# Designing a nanobody against a Corynebacterium YCII-related protein

The target is a YCII-related domain-containing protein from Corynebacterium: MKYFAVHYQYADESPEIVALRPVHREWLAALGAADQLVGSGPYTDGQGGALIIIRLPETATVSDAEELMDEDPFSREKALEGRSIREWNPVLNVFRSPDEDLN

The starting binder is a nanobody of 125 residues: DVQLVESGGGLVQPGGSLRLSCAASGRTAGLIAMGWFRQAPGKEREFVVAITFGGSTKDAVSLEGRFTISRDNAKNTVYLQINSLRPEDTAVYYCASGRYLGRSSLPLPEGYDYWGQGTLVTVSS

The two are predicted to dock like this:
């Protein structure tokens, strides 16, 4: 599996983000069920934004991750102030893996 | 497991219209991409159209927009509306579904994890 760190930029109290959050979470749940989501959450330092960790097949590129994240309601409705995606290596990982949770 | 069951195929006259359905059952929560392929006798399987969970669509350019896909996420069902039917549209139509691996993967059969058994559409000459 190849992992990507997705950084979202948006204002902490953005009304547009708040309005879209339910459909954004539905989309994230679908990614989770497809074993494509590792974790997601907002930054808590008052500056807004979020971190989302995804995984794709070993042959995937950053361009594939960009196309996946373009389907997020936040991206489709142009609610984000910015987004950056970088390939990430989970050298030490204490999150549950799909293999450990599924038999 | 996911099961995909197509319906709505049959015999139609040239110029007519037909609506196909594909119902997904089982572990459907991760079905982000859903699409239609077709295979005419002696031909390779051909991409027709696909739709994502969020409503993005991609269609085969060669089909000139005659094929329209829609999706009901609550029912885990996709529909294919085929208009202006031609004899060359005669084929077995297959529903496919799975993860979303990017827009460039939507036309590729290997991008889909699950397949239906197909429904036959025959356009009489």

The site on the target includes two helical regions. One presents the nonpolar Trp27, Ala30, Leu31 and Ala34, and the other Glu67, Leu68, Glu71 and Arg76. Target loops add Gln36 and Pro57. The nanobody meets this surface with its three binding loops, CDR1, CDR2 and CDR3. Residues are numbered sequentially along each chain, without an antibody scheme.

All structures and outcomes here are computed predictions, untested by experiment. Each design is made from, and compared with, the best one so far, called the reference.

## The three loops and the target helices

Is complex formation favoured or disfavoured by Tyr100Ile/Arg103Pro?

Prediction: Strongly disfavoured. In the reference, CDR3 Tyr100 rests against target Leu68 and Glu71, and its backbone hydrogen-bonds to target Gln36. The backbone of binder Arg103 bonds to target Glu67. The variant cannot be placed reliably. Losing the ring and constraining the loop with proline could both contribute.

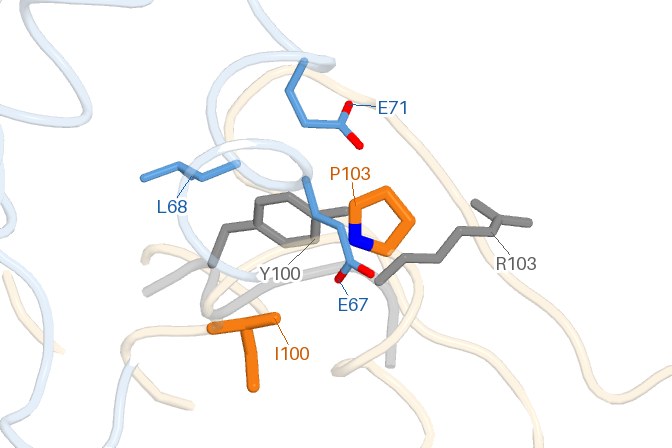
Tyr100Ile/Arg103Pro is shown with old side chains in gray, new ones in orange, and target Glu67, Leu68 and Glu71 in blue. Dashes in these pictures mark polar contacts in a single prediction; the text follows the consensus of the predictions, so the two can differ.

Is the Ala29Glu/Gly54Ile variant a stronger binder than the reference?

Prediction: No, much weaker. Binder Ala29 only grazes target Ala30 and Ala33, while the backbone of binder Gly54 bonds to target Arg76. With both mutated, no dependable binding arrangement emerges. Glycine allows backbone shapes that isoleucine resists, which may matter in CDR2, although the new glutamate could share the blame.

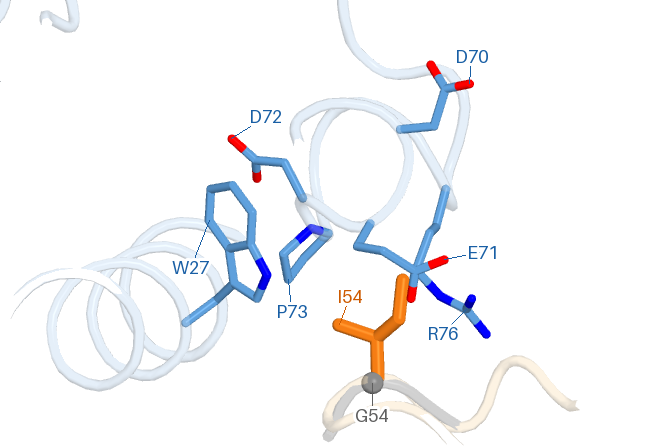
Gly54Ile is overlaid on the reference pose near target Trp27, Glu71 and Arg76.

Does Ser104Asp make the binder–target association less stable?

Prediction: Yes, it becomes less stable. CDR3 Ser104 lightly brushes target Glu67, and with aspartate the nanobody's placement becomes uncertain. Repulsion between the two acidic side chains is a plausible cause.

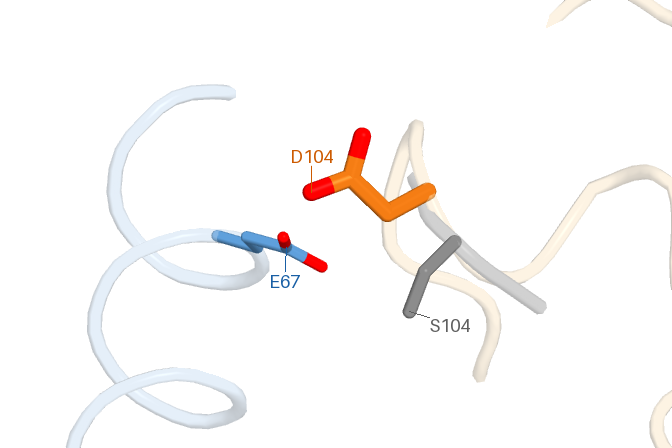
Ser104Asp is overlaid on the reference pose beside target Glu67.

Does Thr52Tyr favour or disfavour binding to the target?

Prediction: It strongly disfavours binding. CDR2 Thr52 sits against target Glu71 and hydrogen-bonds to it, whereas the variant has no well-defined position on the target. Tyrosine also carries a hydroxyl, but at the end of a ring that is probably too large for this spot.

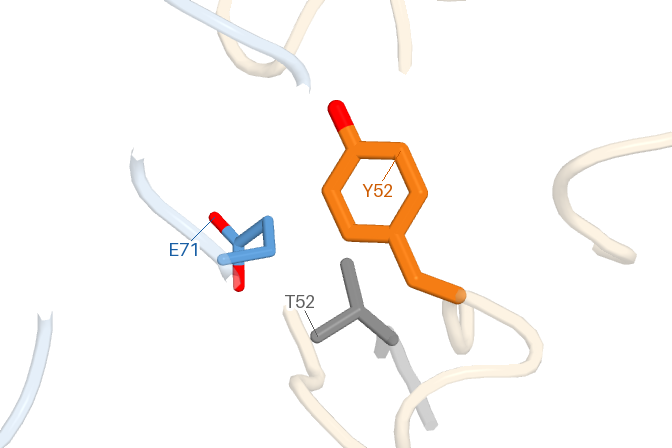
Thr52Tyr is shown beside target Glu71.

Would ordering Gly30Ile give you a better binder than you have now?

Prediction: No, a far worse one. CDR1 Gly30 skims target Ala30, Ala33 and Ala34, and the variant yields no trustworthy complex. Isoleucine might seem suited to an alanine patch, but the loop may need glycine's small size or flexibility to approach this helix.

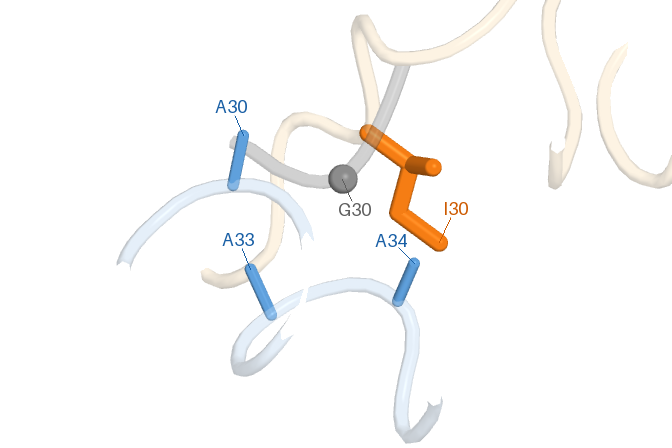
Gly30Ile is shown with target Ala30, Ala33 and Ala34.

Would the Tyr100Ile variant be preferred over the reference for engaging the target?

Prediction: No, the reference binds better. This mutation alone is enough to leave the binding geometry unresolved. A short, branched side chain probably cannot cover target Leu68 and Glu71 as the tyrosine ring does. The starting design remains the reference.

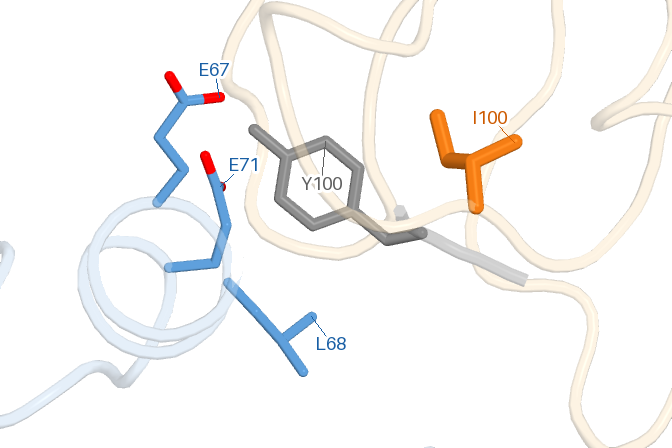
Tyr100Ile is shown with target Glu67, Leu68 and Glu71.

## Around target Trp27, Ala34 and Pro57

Is complex formation favoured or disfavoured by Ile32Leu/Leu101Phe?

Prediction: Favoured. CDR1 Leu32 keeps isoleucine's contacts with target Ala30 and Leu31 and adds Ala34. CDR3 Phe101 stays against target Pro57 and also reaches Gln36. Elsewhere, the binder's Gly54 backbone gains a bond to target Glu71 and its Arg103 settles against target Glu67, while its Ser56 loses bonds to target Glu71 and Arg76.

Both new side chains appear to fit the surface more fully, though their contributions cannot be separated. Both mutations are carried forward.

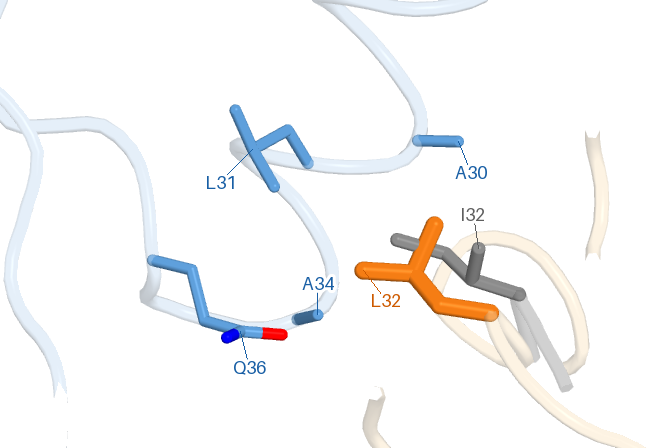
Ile32Leu is shown with target Ala30, Leu31, Ala34 and Gln36.

Is the Ala29Met/Leu32Phe variant a stronger binder than this reference?

Prediction: No, much weaker. Binder Leu32 fits against target Ala30, Leu31 and Ala34, with binder Ala29 at the fringe. Enlarging both leaves no reliable docking arrangement. Phenylalanine may be too bulky against the helix, but methionine's effect is not isolated.

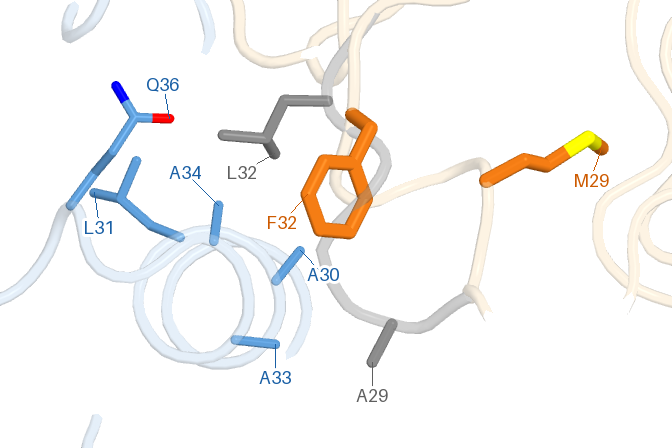
Ala29Met/Leu32Phe is overlaid on the reference pose near target Ala30, Leu31, Ala33 and Ala34.

Does Ala33Ile/Phe53Tyr make the association less stable?

Prediction: No, it becomes more stable. CDR2 Tyr53 lies against target Trp27 and Ala30, as phenylalanine does in the reference, and binder position 33 has no persistent target contact before or after. Binder Ser56 regains its bonds to target Glu71 and Arg76. The pair may subtly reposition CDR2, but the contacts do not reveal which mutation helps. Both enter the reference.

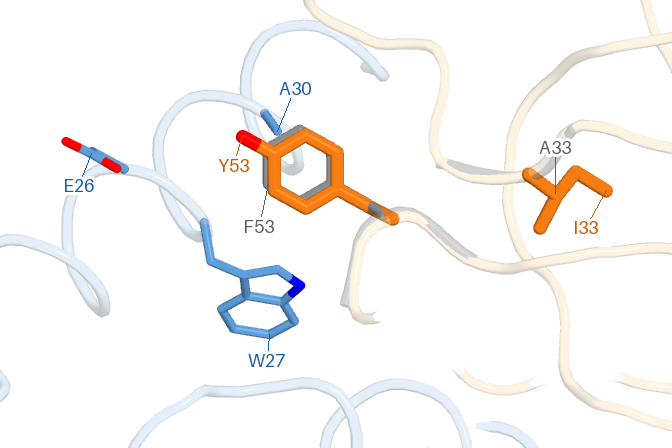
Ala33Ile/Phe53Tyr is shown with target Glu26, Trp27 and Ala30.

Does Thr52Ile/Gly54Pro favour or disfavour binding?

Prediction: It disfavours binding by a wide margin. Binder Ile52 still meets target Glu71 but lacks threonine's hydrogen bond. Binder Pro54 touches target Arg76 without glycine's backbone bonds to Glu71 and Arg76. In CDR3, Tyr100 gains contact with target Glu67 and Arg99 loses contact with target Gln36.

Isoleucine has no hydroxyl and proline no backbone NH, so the likely cost is depriving charged target groups of hydrogen-bond partners.

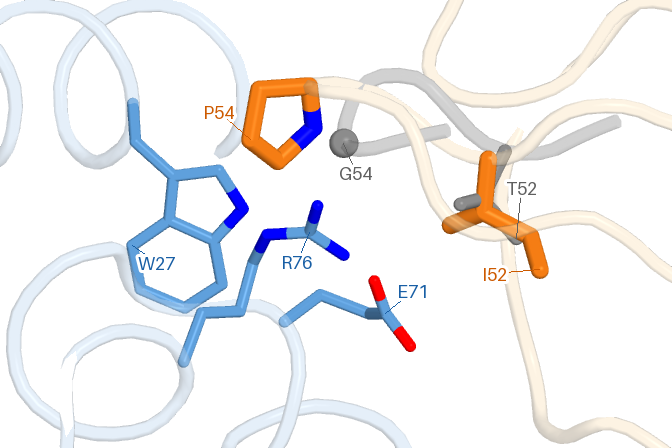
Thr52Ile/Gly54Pro is shown with target Trp27, Glu71 and Arg76.

Would ordering Gly30Val/Tyr53Met give you a better binder?

Prediction: No, a much worse one. The pair removes the ring lying against target Trp27 and Ala30 and adds bulk beside the target's alanine patch, and no credible complex is found. Valine may cause the same trouble as isoleucine at binder position 30, though losing the ring could also matter.

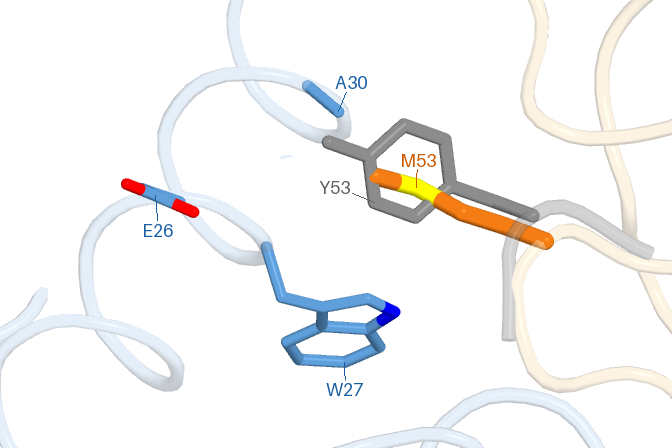
Tyr53Met is shown with target Glu26, Trp27 and Ala30.

## CDR2 and CDR3 around target Gln36 and Glu71

Would Tyr100Ile/Gly102Tyr be preferred over the reference for engaging the target?

Prediction: No, the reference binds far better. Binder Ile100 meets target Gln36 and Pro57, giving up tyrosine's backbone bond and its contacts with target Leu68 and Glu71, all of which pass to binder Phe101. Binder Tyr102 lies against target Ala60 and Asp64, whereas glycine only skims Asp64 and Glu67.

Binder Arg99 also loses target Ala34 and Gln36, and binder Gly54 loses its bond to target Glu71. The rearranged CDR3 apparently costs more than its new contacts return.

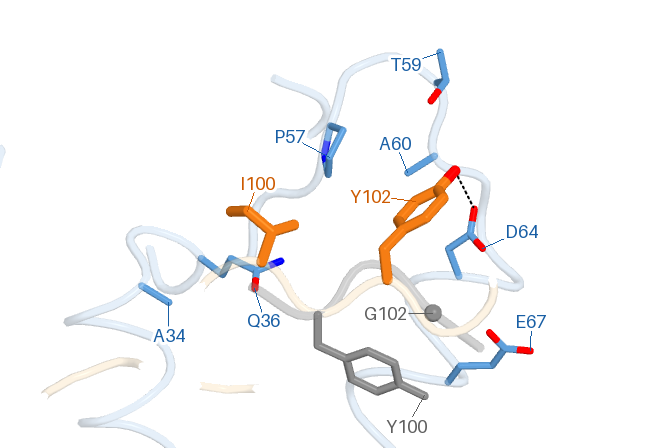
Tyr100Ile/Gly102Tyr is shown with target Gln36, Pro57, Ala60, Asp64 and Glu67.

Is complex formation favoured or disfavoured by Tyr100Trp/Phe101Met?

Prediction: Disfavoured. Binder Trp100 keeps the backbone bond to target Gln36 and the contact with Leu68, but trades Glu71 for Glu67. Binder Met101 retains target Pro57 without reaching Gln36, and binder Arg99 loses target Ala34. These fairly conservative changes suggest that shape matters here as well as hydrophobicity.

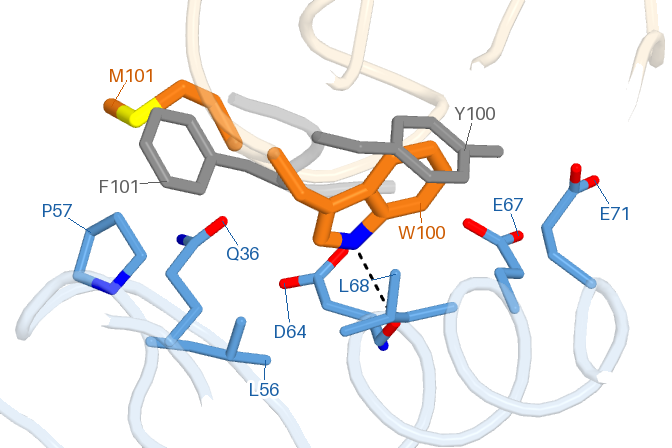
Tyr100Trp/Phe101Met is shown with target Gln36, Pro57, Glu67, Leu68 and Glu71.

Is the Gly55Asn variant a stronger binder than the reference?

Prediction: Yes, stronger. CDR2 Gly55 is in marginal contact with target Glu71 and Arg76, and asparagine makes no lasting target contact. However, the backbone of binder Tyr53 gains a bond to target Glu71, while binder Ser56 loses its bonds to target Glu71 and Arg76. The benefit seems indirect, perhaps through a loop shape that presents the backbone better. Gly55Asn is carried forward.

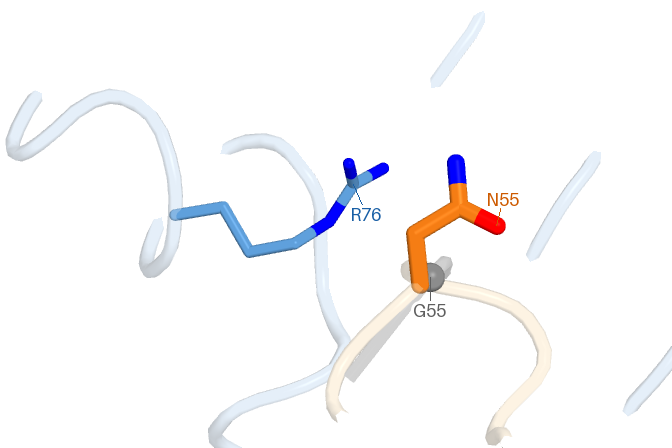
Gly55Asn is shown with target Arg76.

Does Ser56Glu make the association less stable?

Prediction: No, stability is about the same. In this background, either side chain at binder position 56 only brushes target Glu71. The added negative charge may have room to point away. The reference keeps serine.

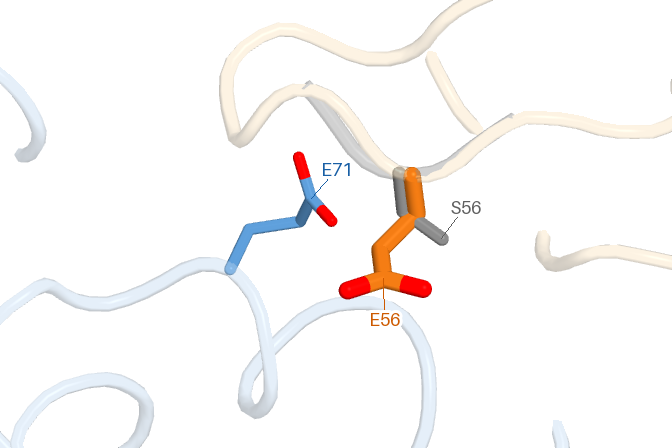
Ser56Glu is shown with target Glu71.

Does Tyr100Asp/Phe101Tyr favour or disfavour binding?

Prediction: It strongly disfavours binding. Binder Asp100 retains the backbone bond to target Gln36 and contact with Leu68, but puts a negative charge near target Glu71. Binder Tyr101 keeps target Pro57 and loses Gln36. The backbones of binder Tyr53 and Gly54 both release target Glu71, although binder Ser104 gains bonds to target Glu67. Repulsion from CDR3 may be disturbing the very glutamate that CDR2 holds.

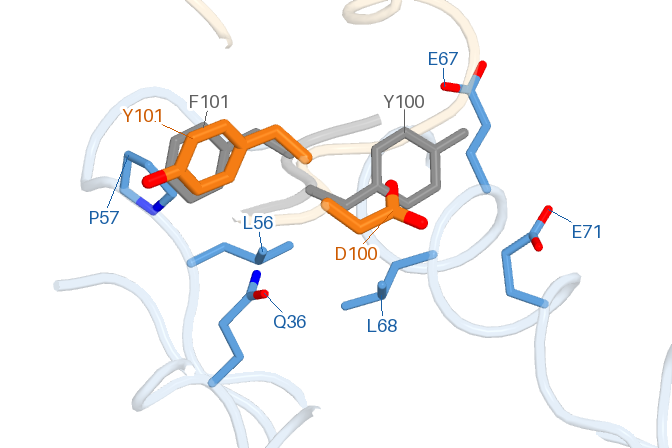
Tyr100Asp/Phe101Tyr is shown with target Gln36, Pro57, Glu67, Leu68 and Glu71.

Would ordering Ser56Val/Arg99Leu give you a better binder?

Prediction: No, a far worse one. Binder Arg99 lies along target Ala34 and Gln36, which leucine hardly reaches, while binder position 56 stays peripheral. Binder Phe101 trades target Gln36 for Leu56, and binder Tyr53 loses its backbone bond to target Glu71. Losing arginine's length is a reasonable explanation, but valine could also disturb CDR2.

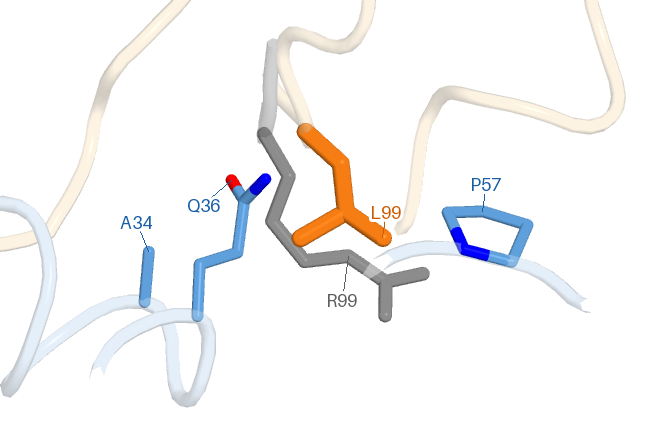
Arg99Leu is shown with target Ala34, Gln36 and Pro57.

Would Thr52Gln/Arg99Leu be preferred over the reference?

Prediction: No, the reference binds much better. This design alters both the threonine bonded to target Glu71 and the arginine against target Ala34 and Gln36, and its placement is unreliable. Glutamine can donate hydrogen bonds but may be too long here, though either mutation could account for the loss.

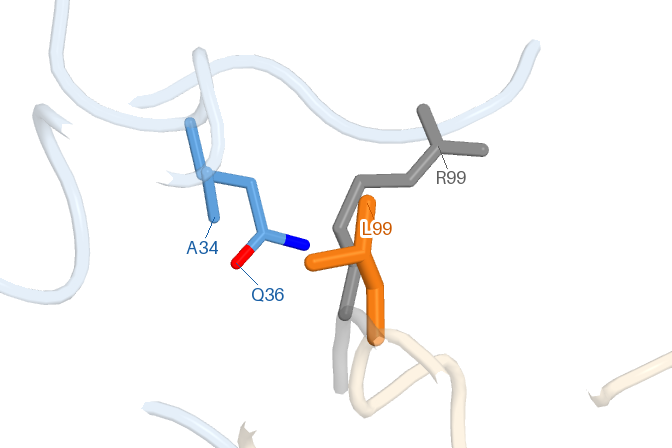
Arg99Leu is shown with target Ala34 and Gln36.

## The whole interface

The best design carries Ile32Leu/Ala33Ile/Phe53Tyr/Gly55Asn/Leu101Phe and is predicted to bind far better than the start, with a confidently modelled interface.

Its sequence is: DVQLVESGGGLVQPGGSLRLSCAASGRTAGLLIMGWFRQAPGKEREFVVAITYGNSTKDAVSLEGRFTISRDNAKNTVYLQINSLRPEDTAVYYCASGRYFGRSSLPLPEGYDYWGQGTLVTVSS

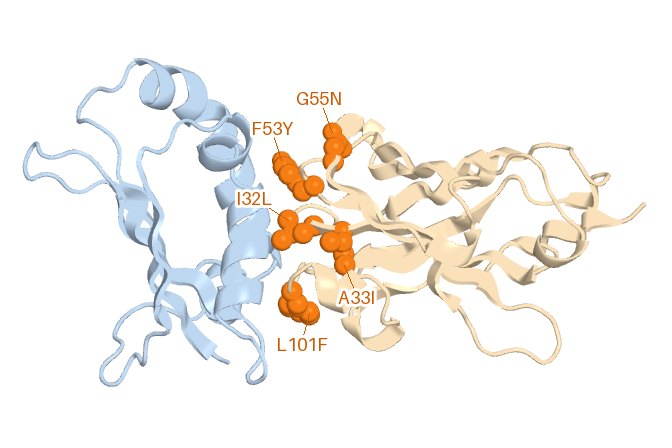
The final complex is shown with the target in pale blue, the binder in pale orange and the side chains that differ from the start as orange spheres.

The predictions favour a binder that surrounds target Glu71 with hydrogen-bond donors, here Thr52 and the backbones of Tyr53 and Gly54. That suggests a small hydroxyl-bearing side chain at binder position 52, a ring at 53 against target Trp27 and Ala30, and glycine at 54. Binder Asn55 appears to help indirectly, while Ile33 is supported only together with Tyr53.

Against target Ala30, Leu31 and Ala34, they favour a medium aliphatic side chain, binder Leu32, with glycine kept at binder position 30. In CDR3 they favour the long Arg99 along target Ala34 and Gln36, the Tyr100 ring over target Leu68 and Glu71, and Phe101 against target Gln36 and Pro57. Backbone bonds from binder Tyr100 to target Gln36 and from binder Arg103 to target Glu67 complete the interface.

The clearest predicted changes to avoid are bulk at binder positions 30 and 52, isoleucine at 100 and aspartate at 104. Paired mutations also caution, less conclusively, against an acid at 100, a ring at 32 or 102, proline at 54 or 103, and shortening Arg99.